Engineer: The target is the CRISPR-associated protein Cas2 from Gammaproteobacteria.

Target sequence: MATYLVMYDLVKHKDYNRLIEQIKTYPKWARPLESVWIIVCDQSSAEVRDHLMKFIDADDKLLVVKSGNYGAWKGITTTVSDWMKNNL

Starting nanobody, numbered sequentially: QVQLQESGGGLVQAGGSLRLSCAASRSNTSGFDLNWYRQPPGMQRELVATITSRGSTNYADSVKGRFTISRDRARNTVYLQMNSLKPEDTGVYYCNAERLSRDGLVADSYWGQGTQVTVSS

Here is the predicted structure of the unmutated complex.
Amino acid sequence: MATYLVMYDLVKHKDYNRLIEQIKTYPKWARPLESVWIIVCDQSSAEVRDHLMKFIDADDKLLVVKSGNYGAWKGITTTVSDWMKNNL
Amino acid sequence: QVQLQESGGGLVQAGGSLRLSCAASRSNTSGFDLNWYRQPPGMQRELVATITSRGSTNYADSVKGRFTISRDRARNTVYLQMNSLKPEDTGVYYCNAERLSRDGLVADSYWGQGTQVTVSS
Repeated sequence: MATYLVMYDLVKHKDYNRLIEQIKTYPKWARPLESVWIIVCDQSSAEVRDHLMKFIDADDKLLVVKSGNYGAWKGITTTVSDWMKNNL
Repeated sequence: QVQLQESGGGLVQAGGSLRLSCAASRSNTSGFDLNWYRQPPGMQRELVATITSRGSTNYADSVKGRFTISRDRARNTVYLQMNSLKPEDTGVYYCNAERLSRDGLVADSYWGQGTQVTVSS
């Protein structure tokens, strides 16, 4: 199991419910920011990218980065903060 | 923590029926939403049916009226009754238990290994 940050820039006003639905299929996830998710899974960063890129447009941007198991944040809800403390 | 095991898959002719079962162990699933997903050949996993921790049910449009999800809390088991099966229903069916936070911003999910359903014409 590894933890990944999944980050995106979506260029057009498009319904991205299908992207969000696919992110939610991972074993564990949190959504600390509107365009930033954190997931826990057995796949590689490239496999996660290949899966999720199918659900965005050609001019959208997607970044998947493995967690370094350490972070700091501000303005995040207690629920997501507790999750991040246990899962980064 | 929660372990899930599907059963009841197999080969069935179009128009037939199957009943899938998913037994949960090692933890009670009372507080979980229970889901069935399917993965058709060469496609991504898709949600088929949900039964929430409070008992509400929801279905994908493609299966509404043909499939029924139910749970037996005493046996810690969820079922999918699949009627009027079509070749398009072919795929691996996965049981899923999800504990979603109240604000909807975090979840833990547990998955079974899947059971193959093949609907022949």

All structures and binding outcomes here are computed rather than measured.

What happens with Leu105 to Tyr and Ala107 to Val, in the binder's CDR3?

Analyst: The variant ranks worse than the parent. Both side chains grow, but neither design has a reliable pose, so contacts cannot explain the drop.

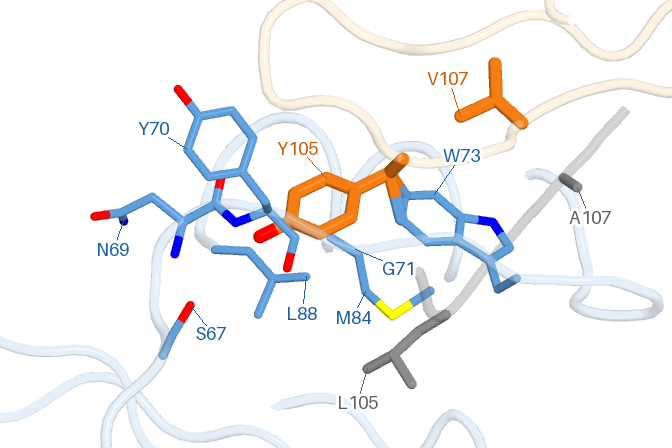
Leu105 to Tyr and Ala107 to Val near target Tyr70, Trp73 and Met84, with the old binder overlaid on the new pose (old side chains gray, new orange, target blue). Here and below, any dashes link polar atoms that lie close in one sampled model; the text counts only contacts that most of the models share.

Engineer: And Ser101 to Asp, also in CDR3?

Analyst: Adding that negative charge is predicted to be harmful. The binder's placement remains uncertain.

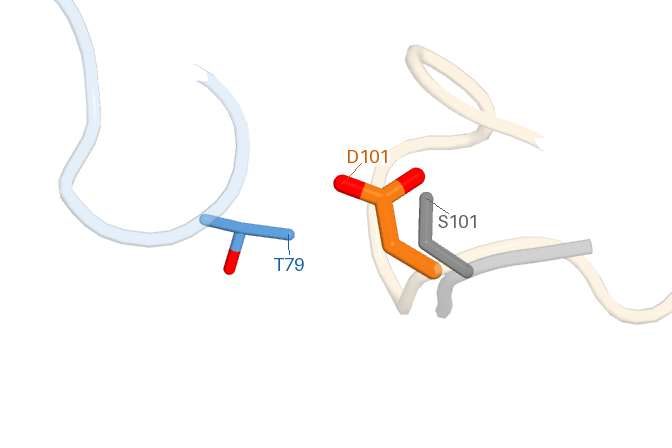
Ser101 to Asp, with target Thr79.

Engineer: What about Leu105 to Glu, Asp108 to Glu and Ser109 to Leu together?

Analyst: They rank worse. With no dependable pose, I cannot single out a cause.

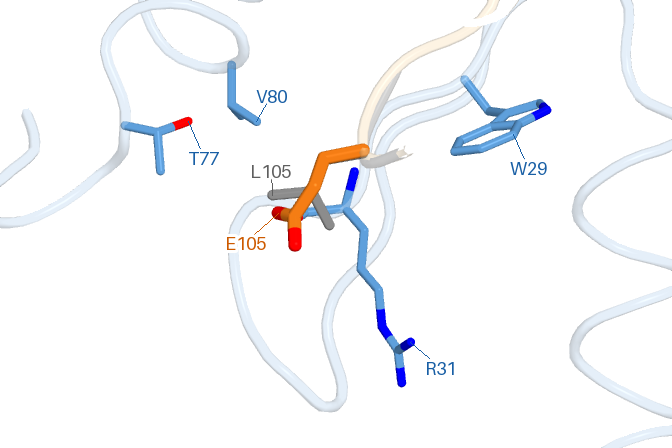
Leu105 to Glu, with target Trp29, Arg31, Thr77 and Val80.

Engineer: How does Asp108 to Tyr fare?

Analyst: Worse than the parent. Trading a charge for an aromatic ring leaves the pose unresolved.

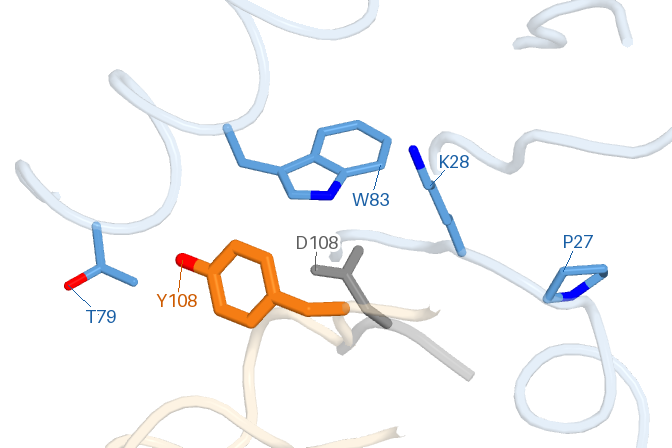
Asp108 to Tyr, with target Pro27, Lys28, Thr79 and Trp83.

Engineer: What does Ala107 to Gly do?

Analyst: It ranks far better, and this variant becomes the parent. A confident pose appears, with Gly107 hydrogen-bonding backbone to backbone with target Trp29. Binder Leu105 and Ser109 do the same with target Arg31 and Pro27, so CDR3 runs alongside a target strand. Losing the methyl group probably gives the loop the room or flexibility to pair this way.

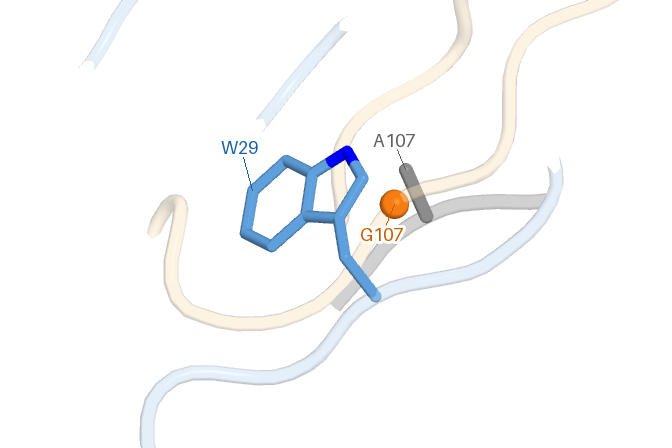
Ala107 to Gly, with target Trp29.

Engineer: Suppose we combine Leu105 to Asp, Gly107 to Val and Asp108 to Leu?

Analyst: That ranks far worse. The pose becomes uncertain, taking with it the backbone pairing, Leu105's packing against target Arg31 and Val80, and Asp108's contact with target Lys28. Branched valine may obstruct the pairing, but it is not tested alone.

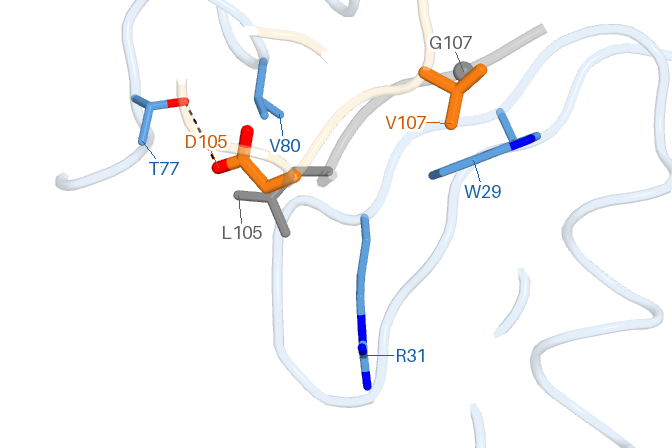
Leu105 to Asp and Gly107 to Val, with target Trp29, Arg31, Thr77 and Val80.

Engineer: And Leu105 to Trp with Ser109 to Asp?

Analyst: The pair is predicted to be very harmful. In the parent, Leu105 rests against target Val80 and Ser109 against target Thr25; now no reliable pose remains. Either tryptophan's bulk or aspartate's charge near backbone carbonyls could be responsible.

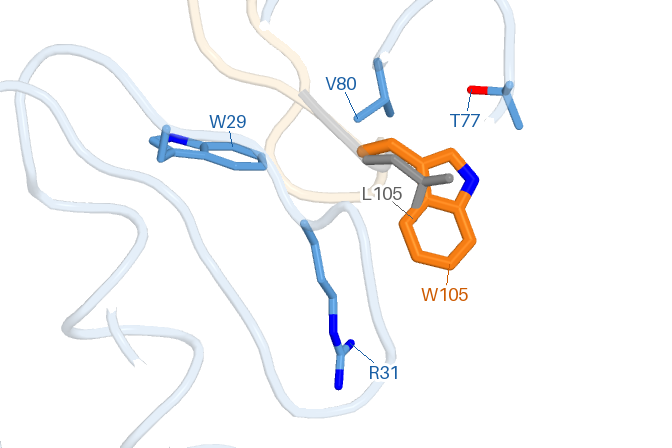
Leu105 to Trp, with target Trp29, Arg31, Thr77 and Val80.

Engineer: What about Ser109 to Asn alone?

Analyst: It ranks better and is carried forward. Asn109 keeps serine's contacts with target Thr25 and Pro27, adds hydrogen bonds to the backbone of target Lys24 and Tyr26, and packs against Tyr26. Its short amide seems well suited to the exposed backbone where this helix ends.

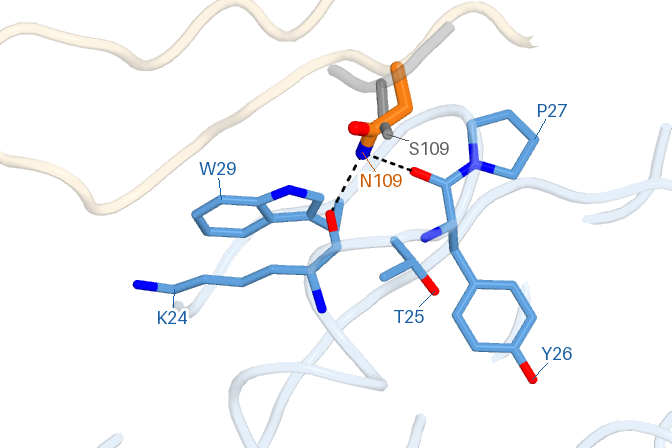
Ser109 to Asn, with target Lys24, Thr25, Tyr26 and Pro27.

Engineer: How do Asp108 to Gln and Asn109 to Leu compare?

Analyst: They rank far worse. Position 108 only grazes the target either way. Leu109 keeps the backbone pairing with target Pro27, but its hydrocarbon side chain cannot bond to Lys24 or Tyr26. In the binder's framework, Trp111 also loses its hold on target Thr25, and Gln44 its packing on target Phe55.

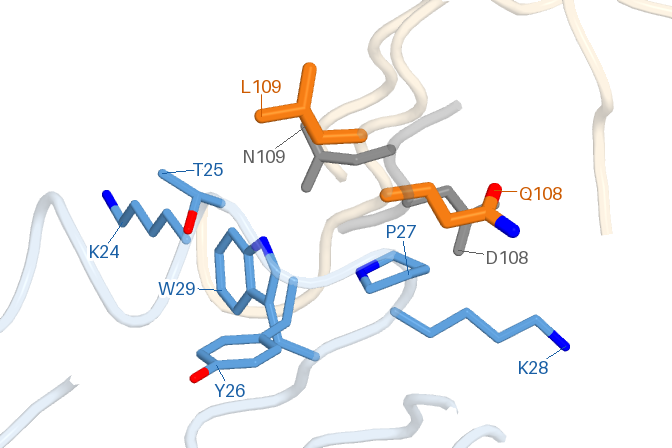
Asp108 to Gln and Asn109 to Leu, with target Lys24 through Trp29.

Engineer: Take Phe32 to Asp in CDR1, with Glu98 to Leu and Asn109 to Gln in CDR3.

Analyst: This variant ranks far below the parent. Position 32 has no lasting target contact before or after, and position 98 loses a faint one with target Lys24. Gln109 still bonds to the backbone of target Lys24 and Tyr26, adds Thr25, and shifts its packing to Pro27. These contacts do not explain so large a drop.

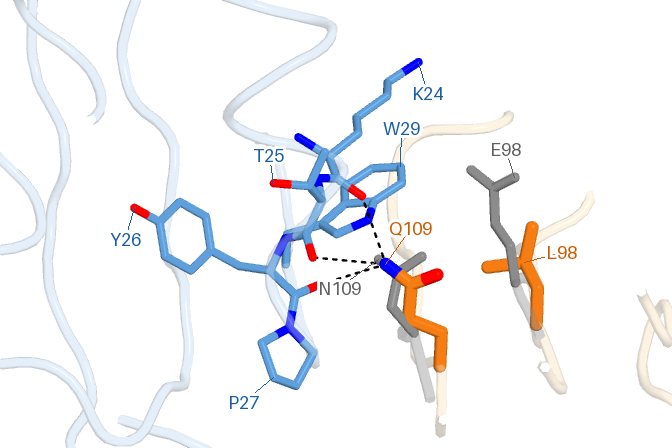
Glu98 to Leu and Asn109 to Gln, with target Lys24 through Pro27 and Trp29.

Engineer: What comes of Gly104 to Arg with Asp108 to Thr?

Analyst: Together they are predicted to be helpful, giving a new parent. Both positions remain peripheral, 104 brushing target Trp29 and 108 brushing Pro27, Lys28 and Trp29. Binder Asp103 gains packing against target Thr79. Threonine's preference for strands might steady the loop, but neither edit can be credited separately.

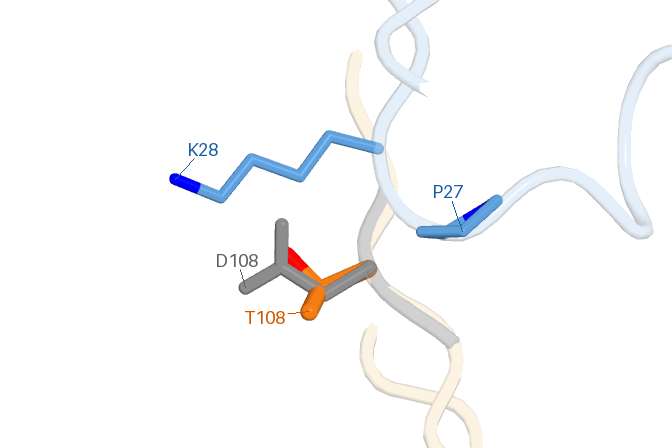
Asp108 to Thr, with target Pro27 and Lys28.

Engineer: And Val106 to Ile, in the same loop?

Analyst: It is predicted to be harmless but ranks about the same, so valine stays. Both side chains pack against target Ala30, Thr79, Val80 and Trp83. This largely hydrophobic patch apparently accepts the extra carbon, while binder Asp103 loses its packing on Thr79.

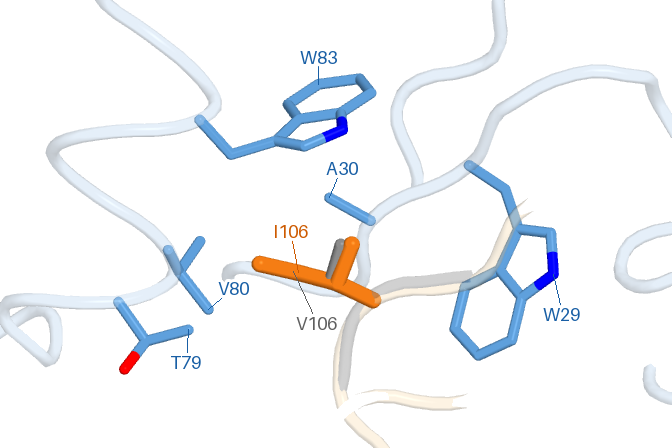
Val106 to Ile, with target Ala30, Thr79, Val80 and Trp83.

Engineer: What does Asn109 to Leu do by itself?

Analyst: It ranks far worse. Asparagine's bonds to the backbone of target Lys24 and Tyr26 go, and no confident pose survives. Since leucine is similar in size, the likely problem is its lack of a polar group.

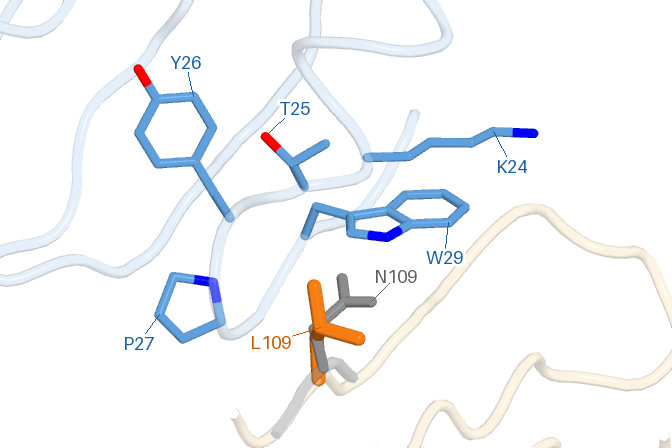
Asn109 to Leu, with target Lys24, Thr25, Tyr26 and Pro27.

Engineer: And Leu105 to Glu by itself?

Analyst: The ranking is essentially unchanged, and the parent keeps leucine. Glu105 retains the backbone bond with target Arg31 and the packing on Val80, trading packing on Arg31 for a hydrogen bond to Thr77. Binder Asp103 also gains a hydrogen bond to target Thr79. The exchange appears roughly even.

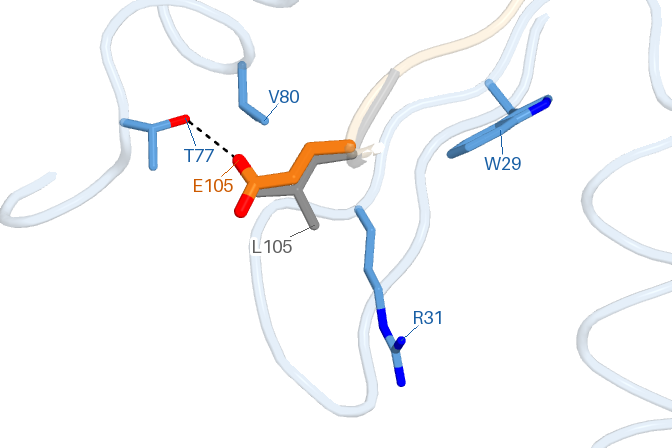
Leu105 to Glu, with target Trp29, Arg31, Thr77 and Val80.

Engineer: How about Gly107 to Arg?

Analyst: That is predicted to be severely harmful. The defined pose is lost, including the backbone bond to target Trp29. A long, charged side chain probably cannot fit where the chains pair.

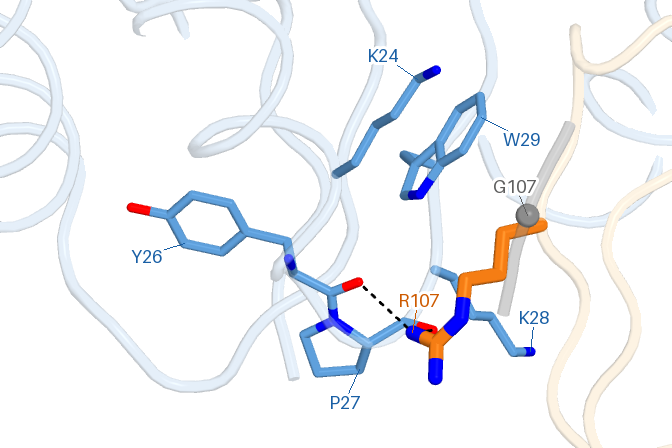
Gly107 to Arg, with target Lys24 and Tyr26 through Trp29.

Engineer: And Gly107 to Asn?

Analyst: It too ranks far worse. Asn107 keeps the backbone bond and packs against target Trp29, while binder Arg45 gains a bond to target Gln22. However, binder Tyr37 and Asn109 lose their packing on target Thr25, and Leu105 on target Arg31. Accommodating a side chain here seems to disturb the surrounding fit.

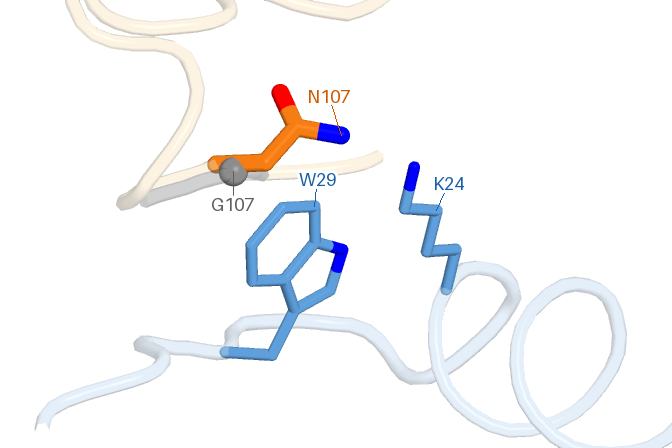
Gly107 to Asn, with target Lys24 and Trp29.

Engineer: What about Asp103 to Gln, in CDR3?

Analyst: The variant ranks worse. Asp103 packs against target Thr79, whereas Gln103 merely skims Thr77, and binder Leu105 loses its packing on target Arg31. The shorter, charged residue may position this turn better.

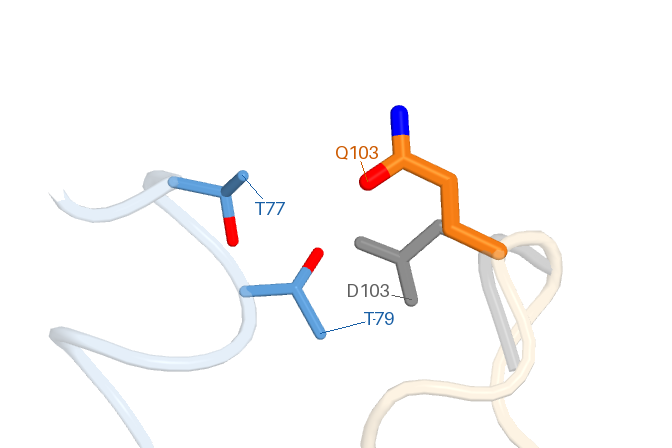
Asp103 to Gln, with target Thr77 and Thr79.

Engineer: What happens with Arg54 to Asp in CDR2, plus Glu98 to Leu and Asn109 to Ser?

Analyst: The combination ranks better and is kept. Position 54 has no steady target contact in either form. Where Glu98 grazed target Lys24, Leu98 packs against Trp29, a natural partner for a hydrophobic side chain. Ser109 keeps the bonds to target Lys24 and Pro27 but gives up the Tyr26 bond and Thr25 packing.

Elsewhere, binder Arg45 bonds to target Gln22 and binder Leu47 packs against target Glu21, while Asp103 leaves Thr79. The Trp29 packing may help, but no edit is isolated, and Leu98 also appears in an earlier variant that ranks far worse.

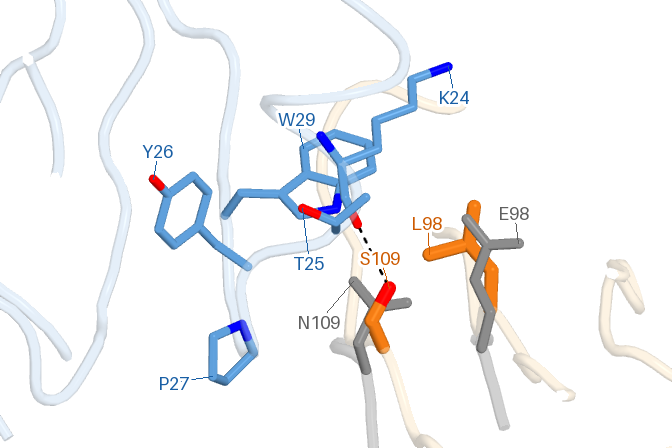
Glu98 to Leu and Asn109 to Ser, with target Lys24 through Pro27 and Trp29.

Engineer: Which design is best overall?

Analyst: That last variant, which ranks far better than the start and has a confident predicted interface. It carries Asp54, Leu98, Arg104, Gly107 and Thr108, with position 109 back to serine.

Final sequence: QVQLQESGGGLVQAGGSLRLSCAASRSNTSGFDLNWYRQPPGMQRELVATITSDGSTNYADSVKGRFTISRDRARNTVYLQMNSLKPEDTGVYYCNALRLSRDRLVGTSYWGQGTQVTVSS

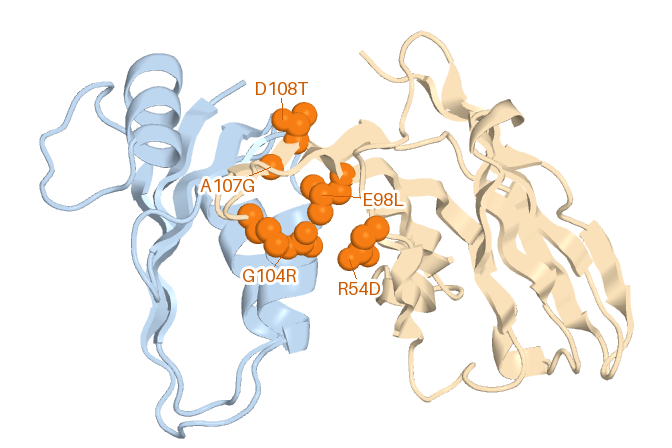
The final complex, with the target pale blue, the binder pale orange and side chains that differ from the start as orange spheres.

Engineer: So what does this target want from a binder?

Analyst: The predictions favor a CDR3 that pairs its backbone, at 105, 107 and 109, with target Arg31, Trp29 and Pro27. Position 107 is best as glycine, and 109 as a small, neutral hydrogen-bonder such as serine or asparagine. Valine or isoleucine at 106 suits the patch around target Val80 and Trp83, while 105 accepts leucine or glutamate.

In the best model, binder Leu98 and Leu100 cover target Trp29. The framework contributes too: Tyr37 and Trp111 meet target Thr25, Gln44 meets Lys54 and Phe55, Arg45 meets Gln22, and Leu47 meets Glu21.

The predictions argue against a side chain at 107, leucine at 109, and glutamine in place of Asp103.